Mutating a nanobody against a Providencia DUF3850 protein

The target is a DUF3850 domain-containing protein from Providencia: MGDIHELKCLAEHFNAALNEGKKAEFRRNDRDFKVGDVMVLSKVIERQSSLLPSNERFFSGYEKTGRKLICLILNVTKVNDVYIELNSLPEFVMISFRIVYVEDNYDT

The starting nanobody, numbered sequentially rather than by an antibody scheme, is: QVQLVESGGGLVQPGGSLRLSCAASGFTGKILIMGWYRQAPGKQRELVARFASNGETLYADSVKGRFTISGDNAKNTVYLQMNSLKPEDTAVYYCNALIVTRGSGFKVEWYWGQGTQVTVSS

A model of the two together, with the target as the first chain:
């Protein structure tokens, strides 16, 4: 039995997991990810500010699409434990997972 | 409200069989994972068998070849057929399920039953 982690997932990575055989997520270890936990990957797109007329993009948050992948965590590798020369970097994990359900639409 | 209700436990001699059932009710949505855990006195709760909606099953090594998990999606029910029972199978068996619900919005949560006692003793 395990925790349920909701994570935002940019559309490129979401589509890769759903359609292109991606079976792992590379994430900052900002939670206690464990084998047997569930990830809910919420497909999002980056929302830009509408400040015109500017060539600059302003990150103003994420827009949720309503699509989700419900995934079971099968393995968690702490990358810094594998390559100790990386100890000066933030802690990262590779989370291996399997999709058990696709939530396709939309109460938004 | 979501309920998981186990049944089928009891006392059986070594080498015997039992069939556990777990029925889920009280929700609008879908069961994504159902499974059985067990807890013997003084021990941690451990996975016995798991069934996912994508058809995949997983068994603890200690029960492979003796136990079979199966489901009836129309009844929101999972079964555990336990054959060739041994004294070390004695435990409280808990059903659990990962359920997506859509009542007041999307929600995914784990739910647990109350447990059913299985005792294997001569």
């Amino acid at each position: 039995m395990g925790d349920i982690h909701e994570l935002k997932c940019l559309a490129e990575h979401f589509n890769a997991a759903l359609n292109e055989g991606k079976k792992a997520e590379f994430r900052r270890n900002d939670r206690d990810f464990k084998v047997g936990d569930v990830m809910v990957l919420s497909k999002v797109i980056e929302r830009q500010s509408s400040l015109l007329p500017s060539n600059e993009r302003f990150f103003s948050g994420y827009e949720k699409t309503g699509r989700k992948l419900i995934c079971l965590i099968l393995n968690v590798t702490k990358v810094n434990d594998v390559y100790i020369e990386l100890n000066s970097l933030p802690e990262f994990v590779m989370i291996s997972f399997r999709i058990v359900y696709v939530e396709d639409n939309y109460d938004t | 409200q979501v309920q998981l209700v186990e049944s089928g436990g009891g006392l059986v001699q070594p080498g015997g069989s039992l069939r556990l059932s777990c029925a889920a009710s009280g929700f609008t949505g879908k069961i994504l994972i159902m499974g059985w855990y067990r807890q013997a006195p003084g021990k941690q709760r451990e996975l016995v068998a798991r069934f996912a909606s994508n058809g995949e099953t997983l068994y603890a090594d200690s029960v492979k070849g003796r136990f079979t998990i199966s489901g009836d999606n129309a009844k929101n029910t999972v079964y555990l057929q336990m054959n060739s029972l041994k004294p070390e199978d004695t435990a409280v068996y808990y059903c659990n399920a990962l359920i997506v619900t859509r009542g007041s919005g999307f929600k995914v949560e784990w739910y647990w039953g109350q447990g059913t006692q299985v005792t294997v003793s001569s």

All structures and effects on binding described here are computed predictions, not measurements.

The first mutant combines N54W in the nanobody's CDR2 with V108Y in CDR3. N54 grazes target R98, I99 and V100, while V108 just reaches target I4 and V40. Predicted binding is far weaker than for the starting design, and the mutant cannot be placed reliably on the target. One or both aromatic rings may be too bulky, but their effects cannot be separated.

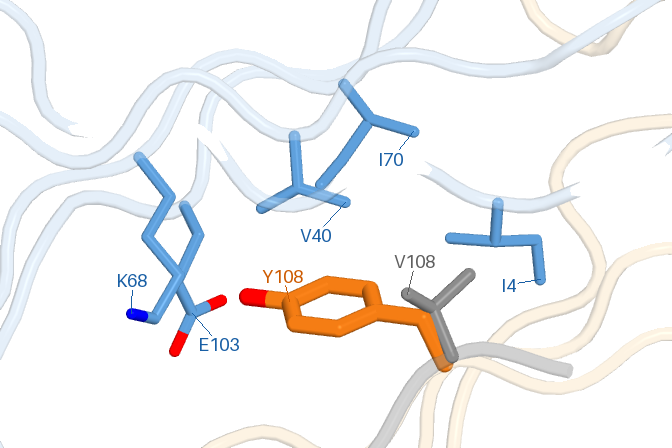
V108Y overlaid on the earlier pose near target I4, V40 and I70, with the old side chain gray, the new one orange and target residues blue. Only one of the repeated predictions is pictured each time, with dashes for its possible hydrogen bonds; the description keeps to bonds found in a majority of the models.

Again from the starting design, F106Y adds a hydroxyl to a CDR3 ring that rests against target K68, I70 and E103. Predicted binding weakens sharply. No dependable binding mode emerges, so it is only a guess that the ring's tip lacks room for a polar group.

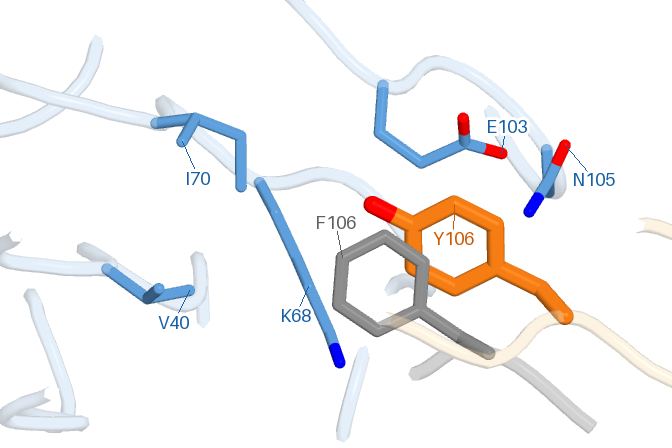
F106Y with target V40, K68, I70, E103 and N105.

F106S replaces the same ring, over target K68, I70 and E103, with a small polar side chain. This mutant is predicted to bind more weakly. The serine hydrogen-bonds to target E103, and nanobody Y37 and L98 pick up target M1 and I4, respectively. Apparently these gains do not repay the loss of the ring's packing.

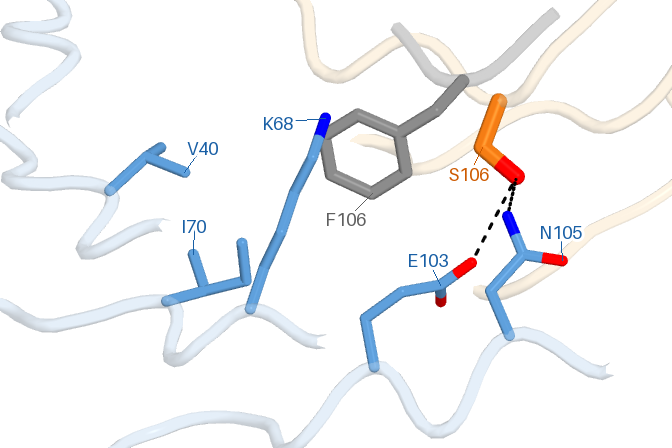
F106S beside target K68, I70 and E103.

The next mutant pairs I33Q in CDR1 with V108Q. I33 lies against target L72, and V108 sits at the edge of target I4 and V40. The result is much weaker predicted binding, with no convincing arrangement of the complex. Both mutations bring amides to hydrophobic surfaces, which is probably costly, though either could be mainly responsible.

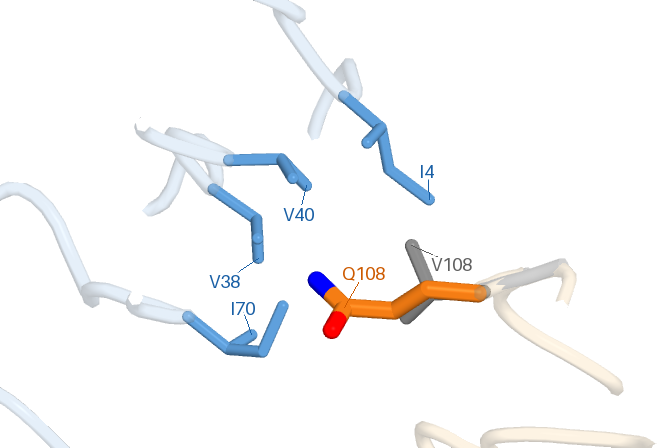
V108Q superimposed on the earlier pose, with target I4, V38, V40 and I70.

L32Q and S53D come together. In CDR1, L32 contacts target I70 and Y101, and in CDR2, S53 hydrogen-bonds to the backbone of target V100. Predicted binding is weaker. Q32 keeps Y101 but loses I70, and D53 only brushes V100. Nanobody K30 also leaves target Y101, although V108 gains target I70 and W110 packs against target G2. Lost hydrophobic contact could explain the result, as could a carboxylate's inability to donate a hydrogen bond.

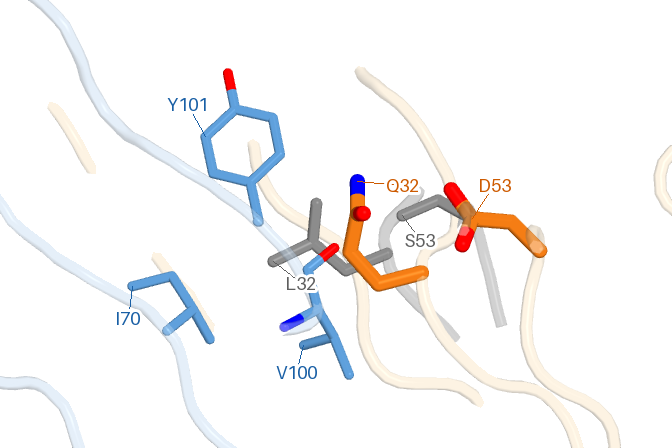
L32Q and S53D with target I70, V100 and Y101.

F106D puts a negative charge in place of the ring that covers target K68, I70 and E103. The prediction is for weaker binding. The aspartate finds no lasting partner and the nanobody shifts. Its R102 loses a hydrogen bond to target Y101 and a salt bridge to E103, while its R50 and L58 reach target G36 and V35. Repulsion from E103 may add to the cost of removing the ring.

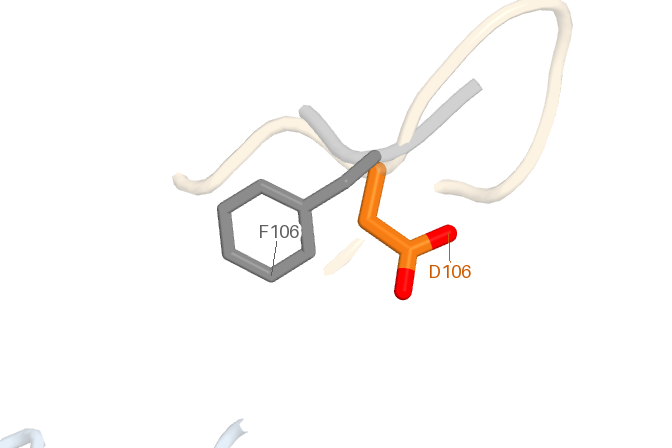
F106D, with the previous nanobody superimposed on the mutant's pose.

At the base of CDR3, L98M changes a leucine that sits on target V38. Modelled binding comes out weaker, so the starting design remains the current lead. The methionine touches both target I4 and V38, and contacts appear elsewhere with target M1, G2 and G36, but nanobody W110 loses V38. Disturbing that tryptophan may matter, though the contacts give no clear explanation.

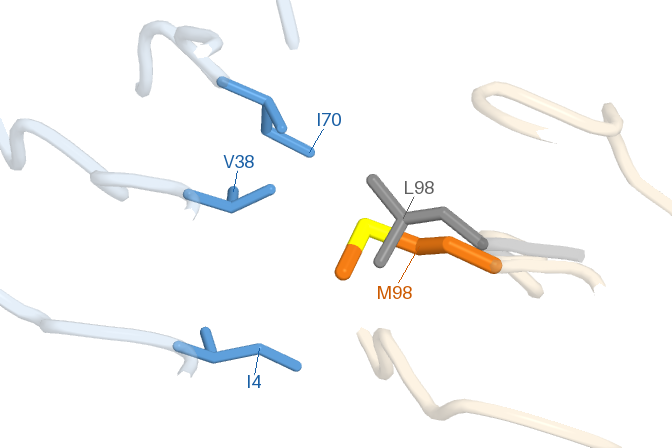
L98M among target I4, V38 and I70.

Another double mutant carries N54T and R102H. N54 skims target R98, I99 and V100, whereas R102 in CDR3 hydrogen-bonds to target Y101 and forms a salt bridge with E103. Predicted binding is stronger, and this mutant becomes the current lead. T54 settles against target V100, H102 both packs against and hydrogen-bonds to E103, and framework Y37 gains target M1. Threonine's methyl group plausibly suits the valine, and histidine may fit more compactly than arginine, but neither mutation can be credited alone.

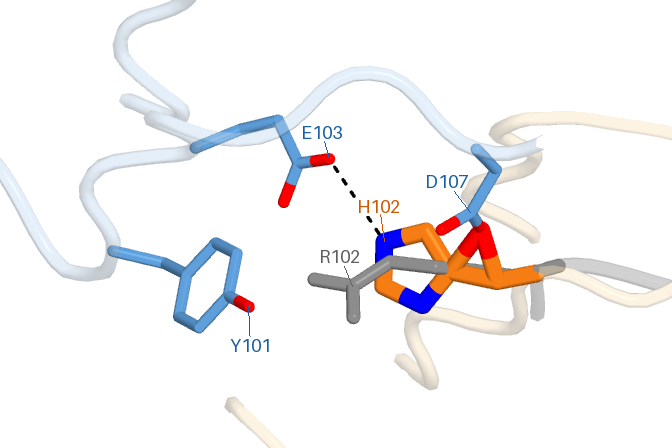
R102H with target Y101, E103 and D107.

On this background, I33Q by itself replaces the isoleucine lying against target L72. Binding is predicted to weaken. The glutamine makes only glancing contact with L72, which suggests that this spot needs a hydrophobic partner.

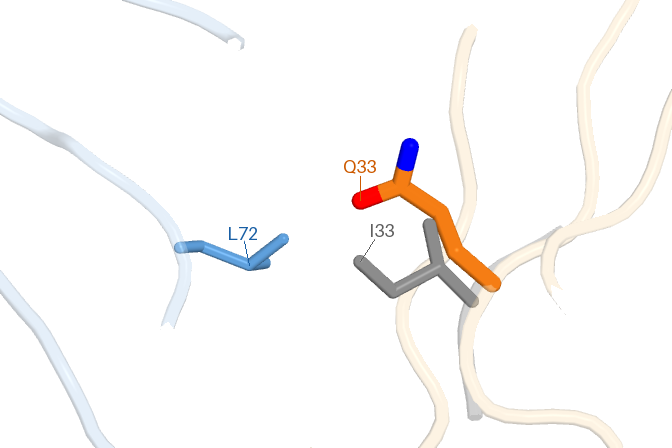
I33Q next to target L72.

E56V alters a CDR2 glutamate that formed a salt bridge with target R98 at the start and simply rests against it in the current lead. The mutant has stronger predicted binding, and V56 is carried forward. Valine keeps the R98 contact. Elsewhere, nanobody I33 gains target V100, framework R45 gains target M1, and R50 hydrogen-bonds to the backbone of target G36. A compact nonpolar group can lie along arginine's aliphatic stem, and here it may let neighboring residues seat better.

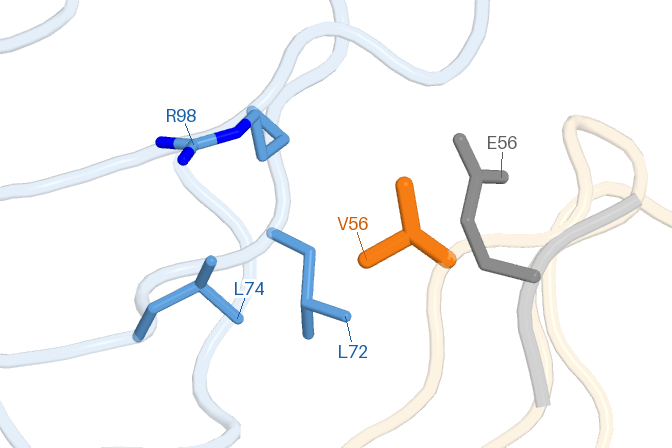
E56V with target L72, L74 and R98.

Further along CDR2, L58F changes a leucine that now contacts target V35 and L74. Predicted binding is much weaker than the current lead's. The phenylalanine holds no stable contact, nanobody R45 loses target M1, and A52 loses target V100. The larger, flat ring probably cannot fit where the leucine does.

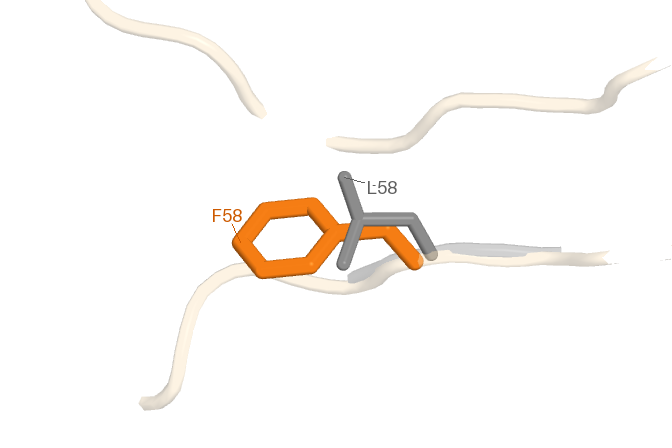
L58F, with the earlier nanobody laid onto the mutant's pose.

I33P puts proline in place of the isoleucine spanning target L72 and V100. Far weaker binding is predicted, and the nanobody's position becomes uncertain. Proline has less reach, lacks a backbone NH and restricts the main chain, so it may distort the end of CDR1 as well as remove packing.

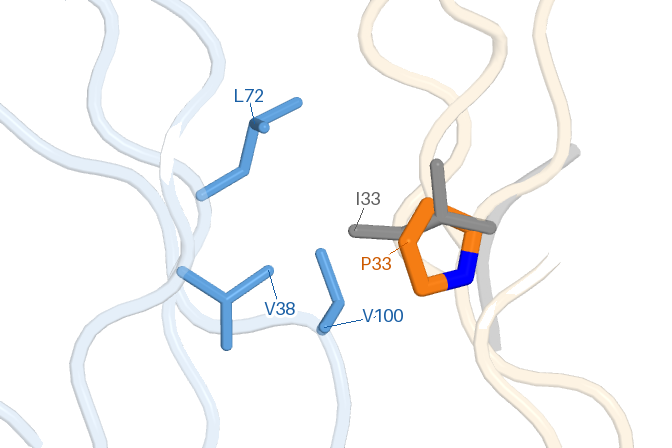
I33P overlaid on the earlier pose near target V38, L72 and V100.

F106N substitutes a neutral amide for the ring, which in the current lead touches target K68, I70, E103 and D107. Predicted binding weakens greatly. The asparagine merely grazes target Y101. Nanobody H102 loses its hydrogen bond to target E103, while K30 and L98 lose target Y101 and I4. The phenyl ring seems to support contacts beyond its own.

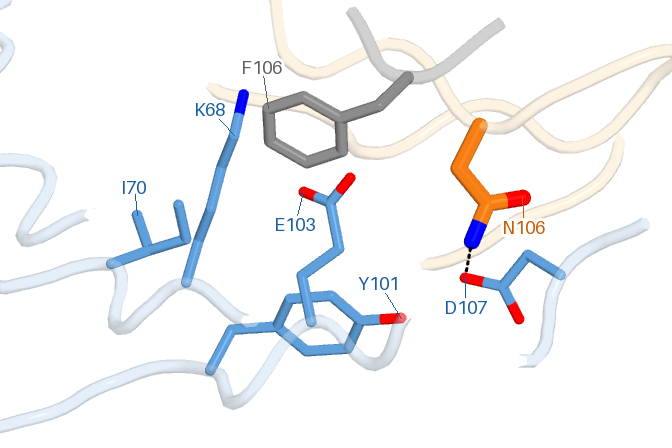
F106N with target K68, I70, Y101, E103 and D107.

V108I adds a carbon to a valine that by now rests on target I4. This strengthens predicted binding, and the mutant takes over as the current lead. The isoleucine bridges target I4 and I70, although nanobody L98 gives up I4. The likely gain is better filling of a hydrophobic gap between those target side chains.

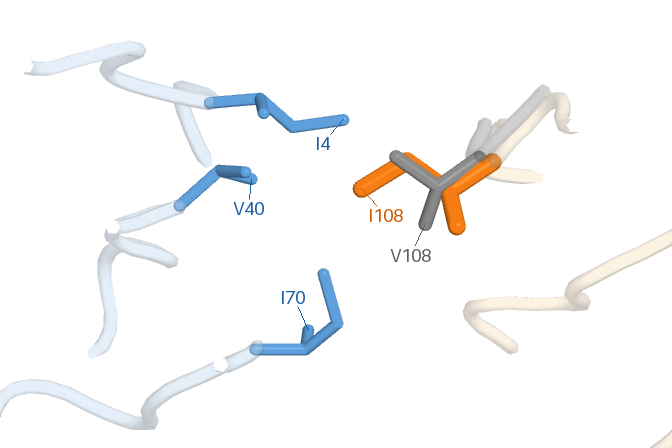
V108I among target I4, V40 and I70.

V100A trims the nanobody's own V100, a CDR3 residue leaning on target Y101. Predicted binding is essentially unchanged, and the valine stays. Alanine no longer makes a persistent contact, but nanobody F106 now touches Y101, which may compensate.

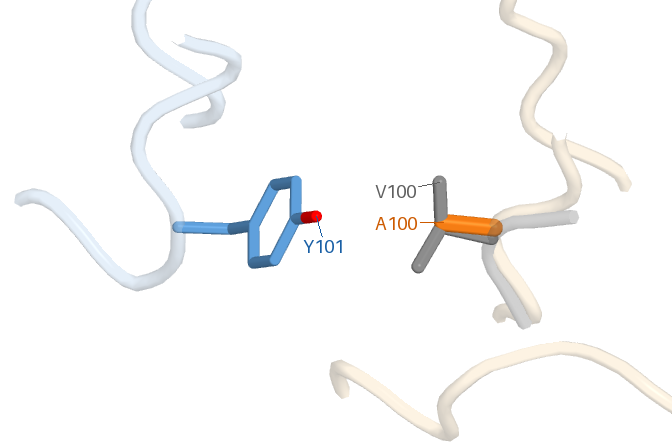
Nanobody mutation V100A beside target Y101.

S104E adds a charge at a CDR3 position with no regular target partner. It makes little difference to predicted binding and is not kept. The glutamate also stays clear of the target, probably in solvent, and the loss of packing between nanobody W110 and target G2 has no evident cost.

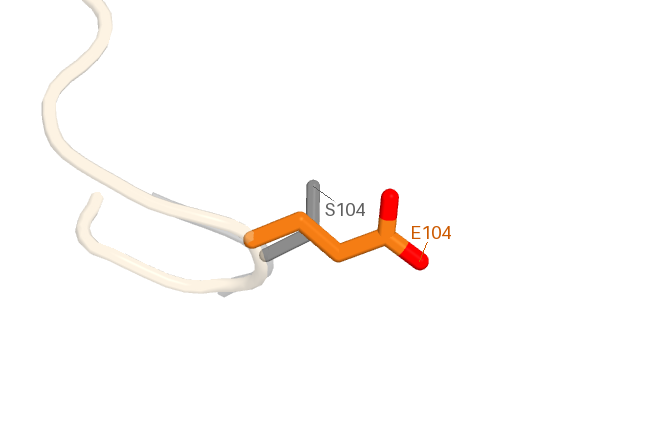
The S104E mutation in close-up.

L58K exchanges the leucine on target V35 and L74 for a lysine. The mutant is predicted to bind far more weakly. Lysine finds no settled contact, nanobody I33 loses target V100, and Y37 and R50 lose their hydrogen bonds to the target backbone at G2 and G36. Together with L58F, this suggests that the site demands both nonpolar character and a leucine-like shape.

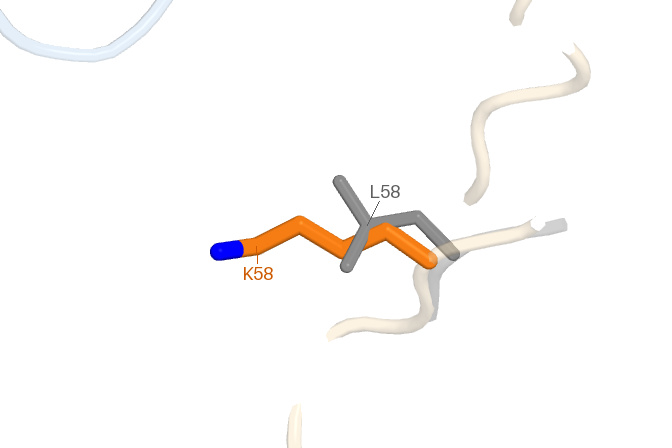
L58K, with the previous nanobody aligned to the mutant's pose.

F106R places a long, positive side chain where the ring meets target K68, I70 and E103. Predicted binding is weaker than for the current lead. The arginine hydrogen-bonds to target Y101 and lies against target Y106, abandoning the original patch, while nanobody H102 loses target E103 and K30 loses Y101. As with serine, new polar contacts appear to be a poor trade for the ring's fit.

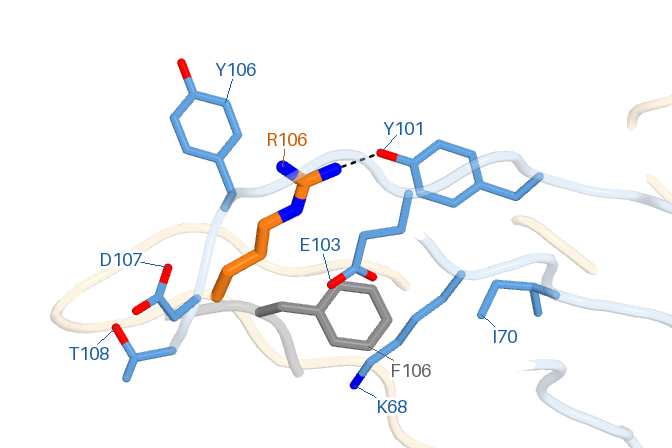
F106R with target K68, I70, Y101, E103 and Y106.

G105S is combined with I108L in CDR3. G105 has no consistent target contact, and I108 spans target I4 and I70. Predicted binding stays about level, so the current lead is retained. S105 brushes target T108, and the leucine keeps both I4 and I70. Leucine probably does much the same job as isoleucine, though it is not tested alone.

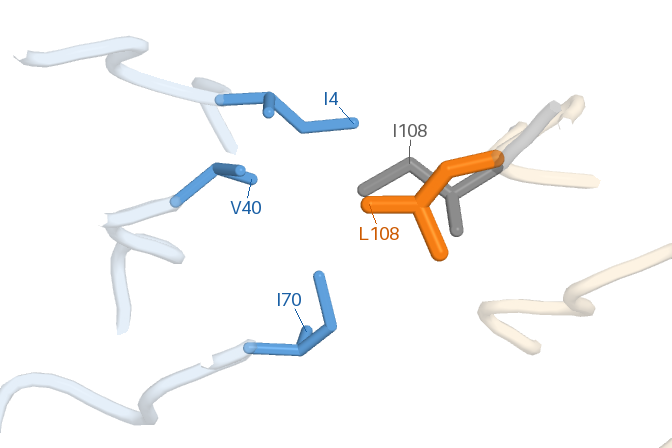
I108L among target I4, V40 and I70.

The best design overall carries N54T, E56V, R102H and V108I. Its interface is modelled with confidence, and its predicted binding is far stronger than the starting nanobody's. Its sequence is: QVQLVESGGGLVQPGGSLRLSCAASGFTGKILIMGWYRQAPGKQRELVARFASTGVTLYADSVKGRFTISGDNAKNTVYLQMNSLKPEDTAVYYCNALIVTHGSGFKIEWYWGQGTQVTVSS

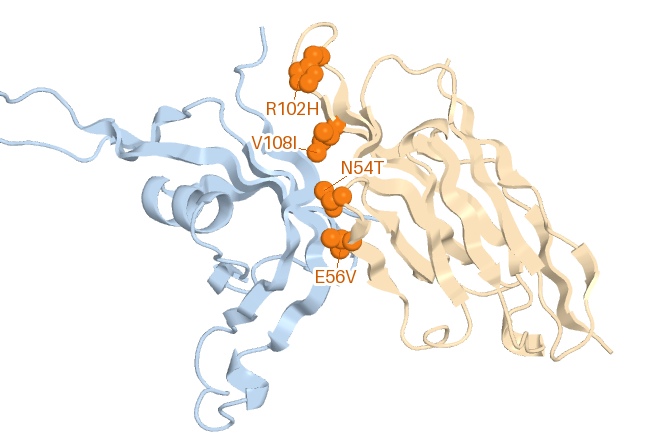
The final complex, with the target pale blue, the nanobody pale orange and the side chains that differ from the start as orange spheres.

The predictions favor a binder that covers this target's hydrophobic strands with closely fitting nonpolar side chains. Nanobody position 106 wants phenylalanine against target K68, I70 and E103, and every replacement tried, even tyrosine, weakens predicted binding. Position 58 wants leucine on target V35 and L74, and position 33 wants isoleucine on target L72 and V100. Position 108 does best with isoleucine, or probably leucine, across target I4 and I70. Valine is preferred to glutamate at 56, despite the charge on target R98, and leucine to methionine at 98.

Around that core, the predictions favor nanobody T54 and H102 as a pair, facing target V100 and E103, and keeping L32 and S53 rather than making them glutamine and aspartate together. Nanobody Y37, R45, W110 and W112 hold the target's N-terminus and R50 bonds to its backbone at G36, though none of these is tested by mutation. Nanobody positions 100, 104 and perhaps 105 tolerate the changes tried. The things to avoid are polar or charged groups on the hydrophobic patches, an aromatic ring at 58, aromatics at 54 and 108 together, proline at 33, and giving up the packing of F106 for a new hydrogen bond.